Substitutions in a minibinder against a Mycolicibacterium EVE domain-containing protein

Target, the EVE domain-containing protein: MRIDLDTLGAWVIKCNPAVTELAPMVATGRANSSWCVAENYRTRLMAPGQQVVFWVSAHRQQGIWGAGTVTAAPAPVDGALRVGVCLPLLSRPVTAAELKVVPGLAGIEPLRAPQQSNPSWLHAGEWDLVAPLLSAAR

Starting minibinder, 71 residues: NEDELDFDPDNPNMSPLELQQALGEKLVASGEMSREDAELQFKIFKGVLGEEDQKKWIRAAVQDAREKRRQ

Computed backbone of the complex, before any changes:
């Protein structure tokens, strides 16, 4: 499925703790407000107000740790394209193990392709399944 | 069809909770799902979803299991 504004449910910003430290984000209760993204047709669609989930990979509790919105469209910063976000952390993660047992979510991009550049995405149908889990974890 | 999951997600004699529990036990017995995953799935199903979402979930779960068998 090719992403467009009609099929977009939410963006996924992925964090590998071996690359970007989690501790400061946990201490403030928010993920970092700026993330590098690949320059492609996806990132040209990113705009303020769109839904974003924060994904932590390579962790005992890997999965969705936060949710919020795009605050600034991707722009060049020091030779890299960076998107602005506001991503409050959930009171508890919605883990990859939990997501895998929800019918329709086992094939989401962050599970299938965890090493792909940011951003990943959830289509609208996937977002409809994820959103109740996030509400329960706030 | 021997590969087709024999399960009626619309069985009018079973509640959504009964249907989900029966589906989970069937998939565990066949080896398609671990008991740990089936227990987690049921916890989410019961604790997070309203009844209409539970019905949609069960239909989607049966469809997903049948598709996986065909692969």
């Amino acid at each position: 499925m090719r992403i467009d504004l009609d099929t977009l449910g939410a963006w996924v910003i992925k964090c590998n703790p071996a690359v970007t430290e989690l501790a400061p984000m946990v201490a403030t209760g928010r993920a970092n407000s700026s993330w590098c993204v690949a320059e492609n047709y996806r990132t040209r669609l990113m705009a303020p107000g769109q839904q974003v989930v924060f994904w932590v990979s390579a962790h005992r509790q890997q999965g969705i740790w936060g949710a919020g919105t795009v605050t600034a469209a991707p722009a060049p910063v020091d030779g890299a394209l960076r998107v602005g976000v506001c991503l409050p952390l959930l009171s508890r993660p919605v883990t990859a193990a939990e997501l895998k047992v929800v019918p329709g979510l086992a094939g989401i991009e962050p599970l299938r392709a965890p090493q792909q550049s940011n951003p990943s995405w959830l289509h609208a149908g996937e977002w409809d399944l994820v959103a109740p889990l996030l509400s329960a974890a706030r | 069809n021997e590969d087709e999951l024999d399960f009626d997600p619309d069985n009018p004699n079973m509640s959504p909770l009964e249907l989900q529990q029966a589906l989970g036990e069937k998939l565990v017995a066949s080896g398609e799902m671990s008991r740990e995953d089936a227990e987690l799935q049921f916890k989410i199903f019961k604790g997070v979803l309203g009844e209409e979402d539970q019905k949609k979930w069960i239909r989607a779960a049966v469809q997903d299991a049948r598709e996986k068998r065909r692969q």

The target site comprised helical Glu98 and Val101, the loop from Val102 to Gly104, and a helical face running from Asp128 to Ala136. At the start, the binder's second helix lay against Glu98 and Val101, the following loop against Leu133, and its third helix against Val102 and Pro103. Below, residues numbered up to 71 are the binder's, and higher numbers are the target's. All structures and binding outcomes here were computed by a predictive model rather than measured.

1. The first design changed Leu40 to Lys in the second helix, where the leucine had rested on Val101. It was a better predicted binder and became the working design. Lys40 still touched Val101, as its long hydrocarbon stem allowed. Leu49 gained contact with Pro132 and Ala60 with Leu129, while Asp37 eased off Val101 and Ile44 left Glu98, so the benefit may have come from a shift in seating.

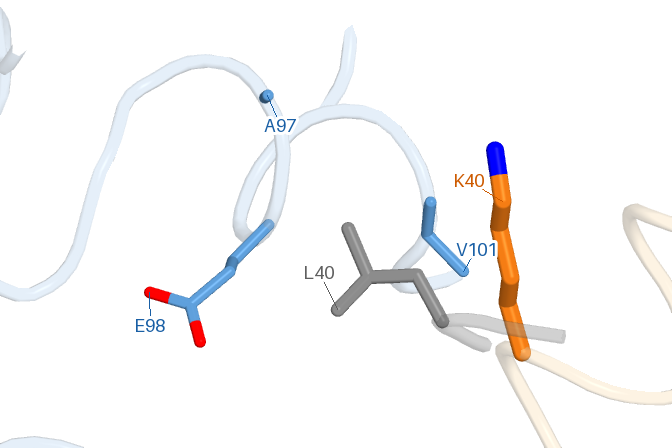
Leu40 to Lys near target Ala97, Glu98 and Val101, with the old side chain gray, the new one orange and target residues blue. In every panel, a dashed line is a polar contact in that particular model; some don't hold up in repeat predictions, and the text doesn't count them.

2. Asp64 to Glu lengthened a third-helix side chain that had only grazed Pro103 and Gly104. The substitution was predicted to boost binding greatly and was carried forward. Glu64 lay against Pro103 and hydrogen-bonded to the Gly104 backbone, suggesting that the extra methylene supplied useful reach. Ile44 now met Glu98 and Val102, although packing slackened between Gln41 and Val101, Val48 and Leu133, and Leu49 and Pro132.

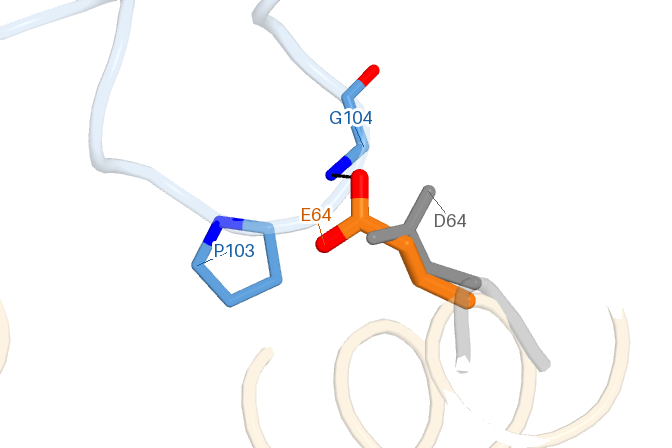
Asp64 to Glu beside target Pro103 and Gly104.

3. Ala60 to Ile enlarged a third-helix residue that sat against Leu129. This was computed to be strongly unfavorable, and alanine stayed. Ile60 touched both Leu129 and Pro103, and Val48 regained Leu133, but Ile44 lost Glu98 and Asp53 lost Pro132. The branched side chain may have nudged the binder out of position.

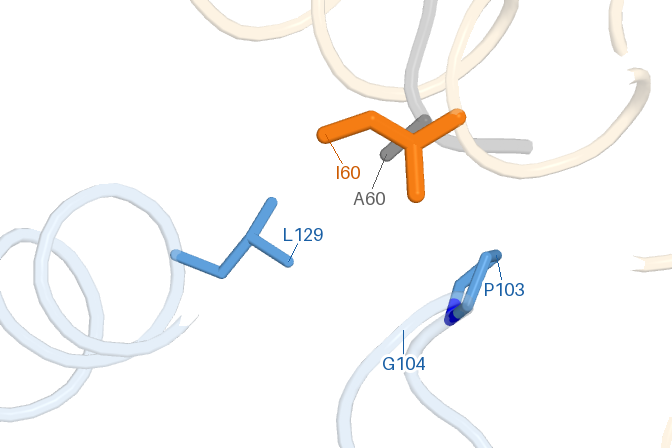
Ala60 to Ile with target Pro103, Gly104 and Leu129.

4. Ile44 to Gln replaced the second-helix residue lying against Glu98 and Val102. The design was a far poorer predicted binder and was set aside. It could not be placed reliably on the target, plausibly because a polar amide was a poor match for Val102 and the hydrocarbon part of Glu98.

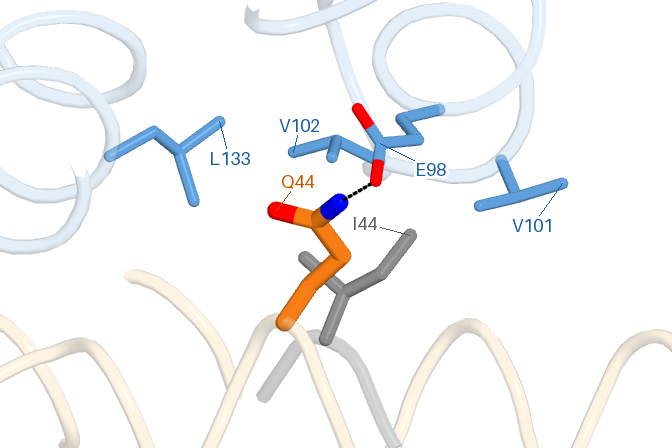
Ile44 to Gln among target Glu98, Val101, Val102 and Leu133.

5. Gln41 to Met altered a second-helix residue that hydrogen-bonded to the Val101 backbone and touched Pro103. Binding was predicted to diminish sharply, so glutamine remained. No dependable bound arrangement emerged. Methionine is similar in size but has no side-chain hydrogen-bond donor, which pointed to the importance of that bond.

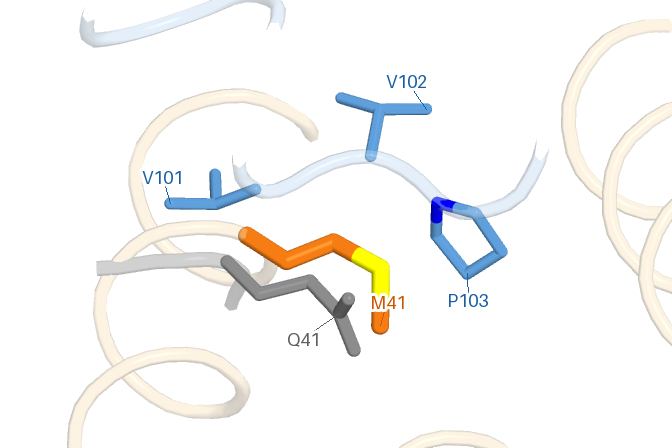
Gln41 to Met beside target Val101, Val102 and Pro103.

6. This design combined Gln41 to Arg, Ala60 to Ile and Lys68 to Arg. Gln41 had engaged the Val101 backbone and Pro103, Ala60 had touched Leu129, and Lys68, in the third helix, had no lasting partner on the target. The result was a poorer predicted binder and was not kept. Arg41 preserved the hydrogen bond and lay against Val101 and Pro103, Ile60 added Pro103, Asp37 returned to Val101, and Arg68 stayed free. Ile60 was the likeliest liability, given its larger penalty alone in design 3.

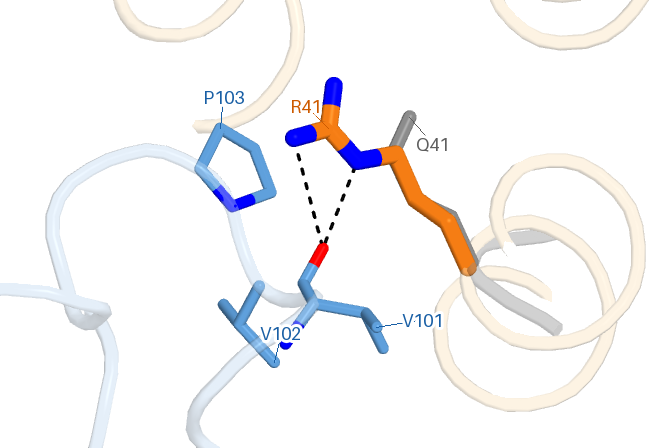
Gln41 to Arg beside target Val101, Val102 and Pro103.

7. Asp37 to Glu, Asp53 to Glu and Lys56 to Leu came together. Asp37, in the second helix, had only brushed Val101; in the third, Asp53 had rested on Pro132 and Lys56 had formed a salt bridge with Asp128. The set was computed to be highly unfavorable and was dropped. Glu37 made no stable contact, Glu53 kept Pro132, and Leu56 touched Asp128 without pairing its charge. Gln41 and Ile44 settled on Val101 and Val48 on Pro132, while Ile44 and Ala60 lost their earlier partners. The missing salt bridge may have contributed, but its effect was not isolated.

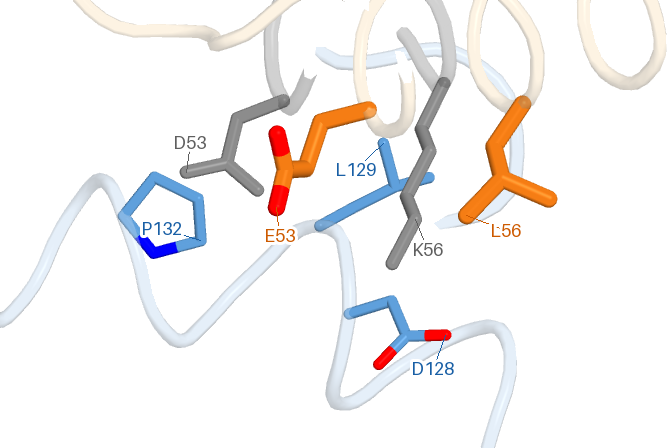
Lys56 to Leu and Asp53 to Glu with target Asp128, Leu129 and Pro132.

8. Asp53 to Glu, Lys56 to Glu and Glu64 to Gly changed the third helix's partners for Pro132, Asp128 and the Pro103–Gly104 loop, respectively. They were predicted to diminish binding severely, and the working design stood. The model found no convincing complex. Glu56 would have faced a like charge on Asp128, and glycine both removed a side chain and tends to loosen helices, so several causes were possible.

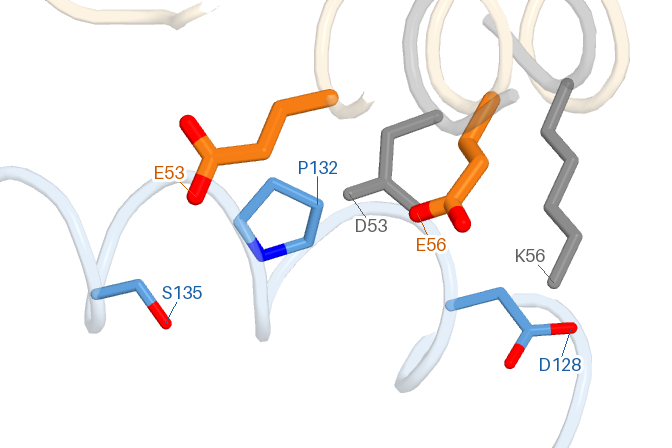
Lys56 to Glu and Asp53 to Glu with target Asp128, Pro132 and Ser135.

9. Asp53 to Glu was next made alone, at the contact with Pro132. It gave a much poorer predicted binder and was discarded. Glu53 still met Pro132, as now did Leu49, and Gln41 leaned on Val101, but Ile44 lost Glu98 and Val102. The longer side chain may have displaced the binder, and could have accounted for much of the loss in designs 7 and 8.

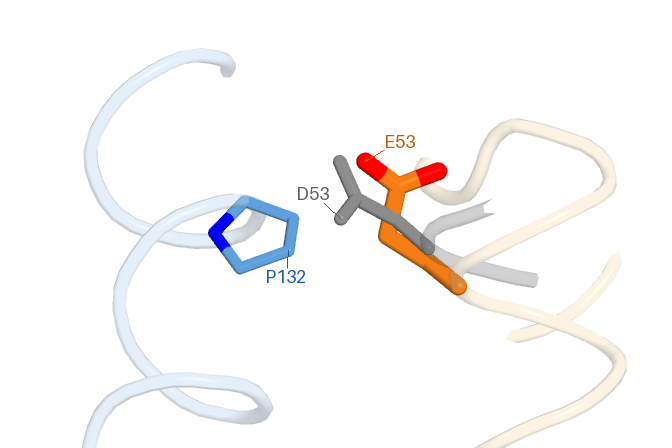
Asp53 to Glu beside target Pro132.

10. Ala61 to Ser added a hydroxyl to a third-helix residue touching Pro103. The change was computed to be very unfavorable and was not retained. The binder's placement became uncertain. A hydroxyl is costly to bury against a proline ring, and serine favors helices less than alanine does; either could have mattered.

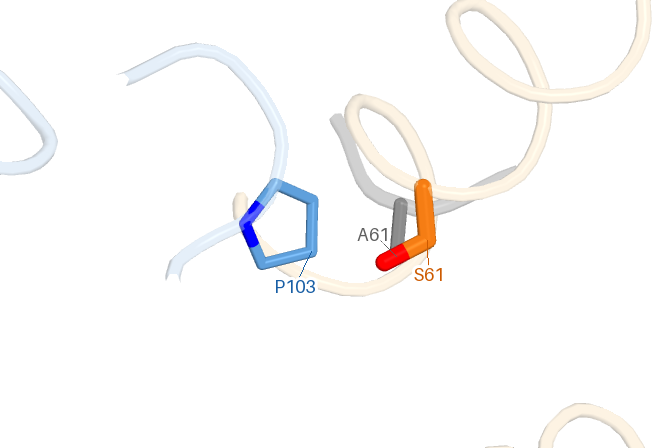
Ala61 to Ser beside target Pro103.

11. Trp57 to Val shrank the third-helix residue that covered Val102 and Pro103. Predicted binding diminished steeply, so tryptophan stayed. No trustworthy complex was obtained, probably because valine could not replace the broad nonpolar surface of the indole ring.

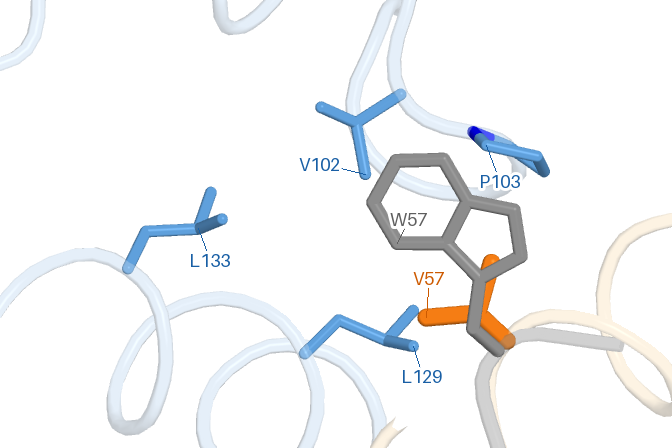
Trp57 to Val, overlaid on the earlier design's pose, with target Val102, Pro103, Leu129 and Leu133.

12. Ile44 to Val, Ala60 to Met and Glu64 to Ser were combined. Ile44 had touched Glu98 and Val102, Ala60 had met Leu129, and Glu64 had reached Pro103 and Gly104. This was a far poorer predicted binder and was abandoned. With no reliable structure, the cost could not be divided between shortening at positions 44 and 64 and added bulk at 60.

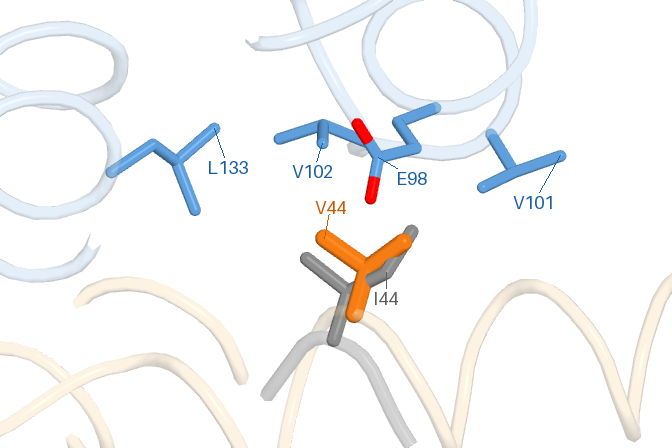
Ile44 to Val among target Glu98, Val101, Val102 and Leu133.

13. This design joined Gln41 to Arg, Phe42 to Leu and Val48 to Ile. Gln41 had engaged the Val101 backbone and Pro103, neighboring Phe42 had no consistent target contact, and Val48, in the loop, had skimmed Pro132 and Leu133. The combination was predicted to boost binding and became the working design. Arg41 kept glutamine's contacts, Leu42 stayed off the target, and Ile48 nestled against Pro132 and Leu133. Fuller coverage of that nonpolar patch was a plausible reason, though none of these substitutions was tested alone. Glu64 still touched Pro103, but its bond to Gly104 was no longer evident.

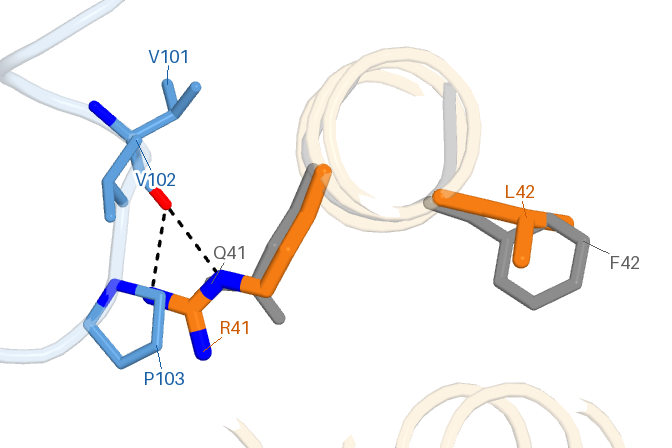
Gln41 to Arg and Phe42 to Leu with target Val101, Val102 and Pro103.

14. Ile48 to Met, Ala61 to Tyr and Glu64 to Ile altered the loop contact with Pro132 and Leu133 and the third-helix contacts with Pro103. Together they were computed to be strongly unfavorable, and none was kept. The binder had no well-defined placement. Tyrosine may have been too large for alanine's space, although the other changes could also have hurt.

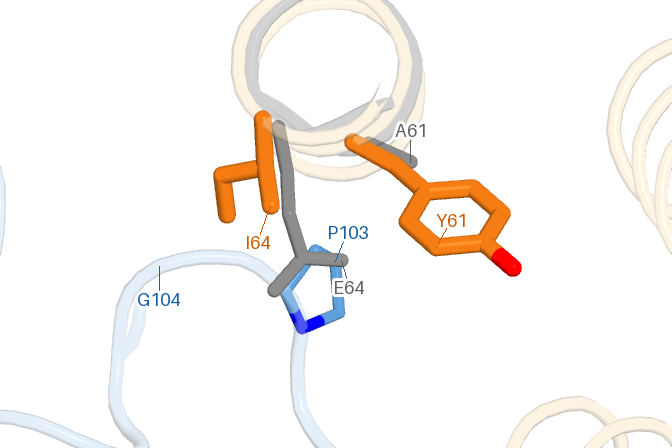
Glu64 to Ile and Ala61 to Tyr, overlaid on the earlier design's pose, with target Pro103 and Gly104.

15. Arg41 to Gln, Gly47 to Trp and Glu64 to Leu followed. Arg41 had bonded to Val101 and, like Glu64, touched Pro103, while Gly47 in the second helix had lightly brushed Ala136. The set was predicted to diminish binding greatly and was rejected. No credible complex resulted. Since glutamine had served at position 41 before, suspicion fell on crowding by Trp47 or the loss of glutamate at 64.

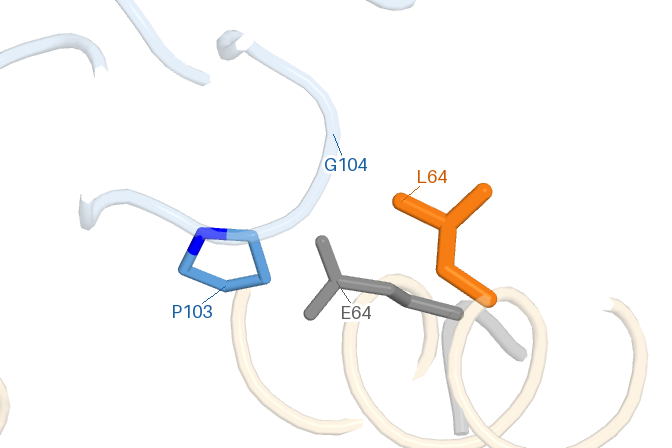
Glu64 to Leu, overlaid on the earlier design's pose, with target Pro103 and Gly104.

16. Lys40 to Gln, Arg41 to Pro and Lys56 to Phe replaced, respectively, a now marginal contact with Val101, the hydrogen bond to its backbone, and the salt bridge with Asp128. A much poorer predicted binder resulted, leaving the working design unchanged. Its position on the target was unresolved. Proline probably disturbed the second helix, and phenylalanine could not pair with a charge, but the effects were not separable.

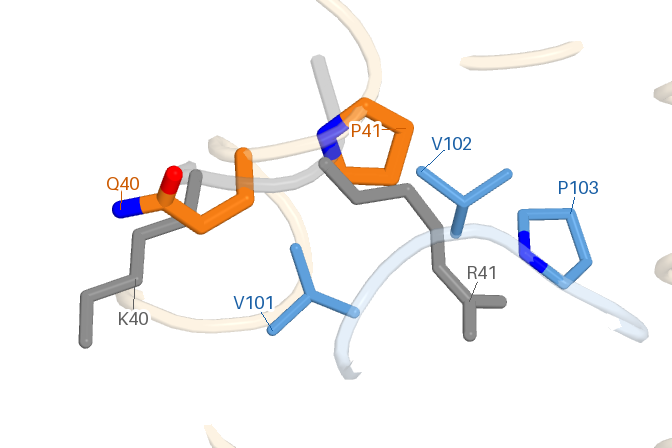
Arg41 to Pro and Lys40 to Gln, overlaid on the earlier design's pose, with target Val101, Val102 and Pro103.

17. Ile44 to Glu put an acid where isoleucine had met Glu98 and Val102. It was computed to be highly unfavorable, and isoleucine remained. The model could not seat the binder with confidence. As with glutamine, lost nonpolar packing was the likely cause, perhaps compounded by repulsion from Glu98.

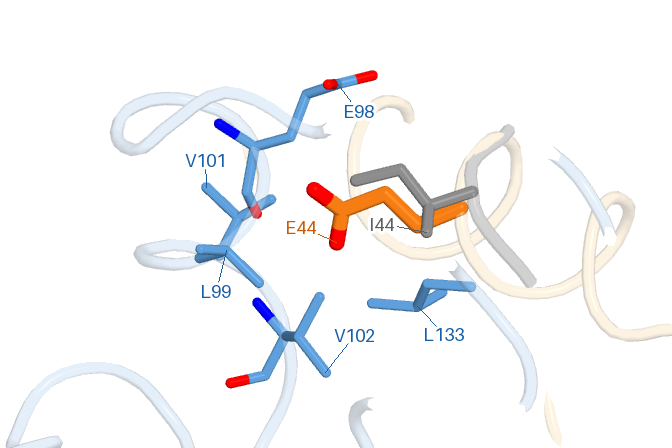
Ile44 to Glu, overlaid on the earlier design's pose, with target Glu98, Leu99, Val101, Val102 and Leu133.

18. Arg41 to Asp changed the residue that bonded to the Val101 backbone and rested on Pro103. The substitution was predicted to diminish binding sharply and was not adopted. No reliable bound structure emerged. Aspartate is short and, like methionine, lacks a side-chain donor, consistent with a need for both reach and hydrogen bonding here.

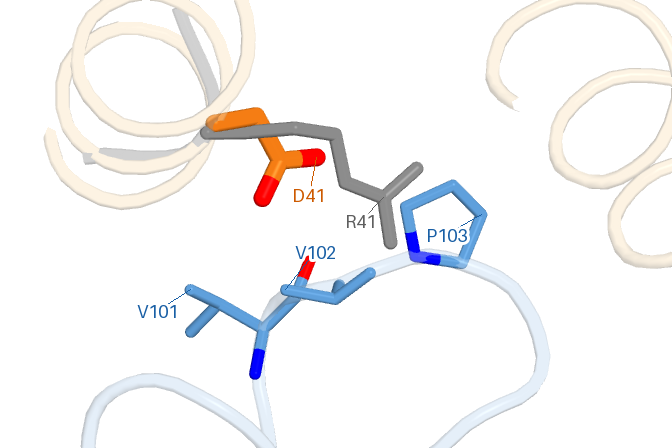
Arg41 to Asp, overlaid on the earlier design's pose, with target Val101, Val102 and Pro103.

The best design overall was design 13, a far better predicted binder than the start, with a confidently modelled interface. It carried Leu40 to Lys, Gln41 to Arg, Phe42 to Leu, Val48 to Ile and Asp64 to Glu.

Final sequence: NEDELDFDPDNPNMSPLELQQALGEKLVASGEMSREDAEKRLKIFKGILGEEDQKKWIRAAVQEAREKRRQ

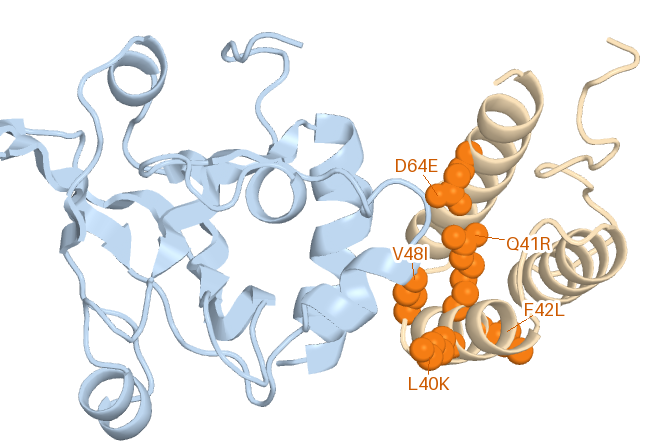
The whole final complex, with the target pale blue, the binder pale orange and side chains that differ from the start as orange spheres.

The predictions favored a binder that closely surrounded the target's Val101 to Pro103 segment. That meant a long hydrogen-bond donor, Arg or Gln, at position 41, nonpolar Ile at 44, the broad ring of Trp at 57, small Ala at 61 and Glu rather than Asp at 64. Lys was preferred to Leu at peripheral position 40. Along the target's other helical face, the favored design placed Ile48 on Pro132 and Leu133, short Asp53 on Pro132, Ala60 on Leu129 and positive Lys56 opposite Asp128, although positions 48 and 56 were only varied alongside others.

The predictions disfavored polar side chains at 44 and 61, loss of the donor at 41, a small residue at 57 and extra bulk at 53 or 60. Lengthening a side chain was favorable in the model where the old residue had only just reached the target, as at 64 and possibly 48, but not where a small one already fitted snugly.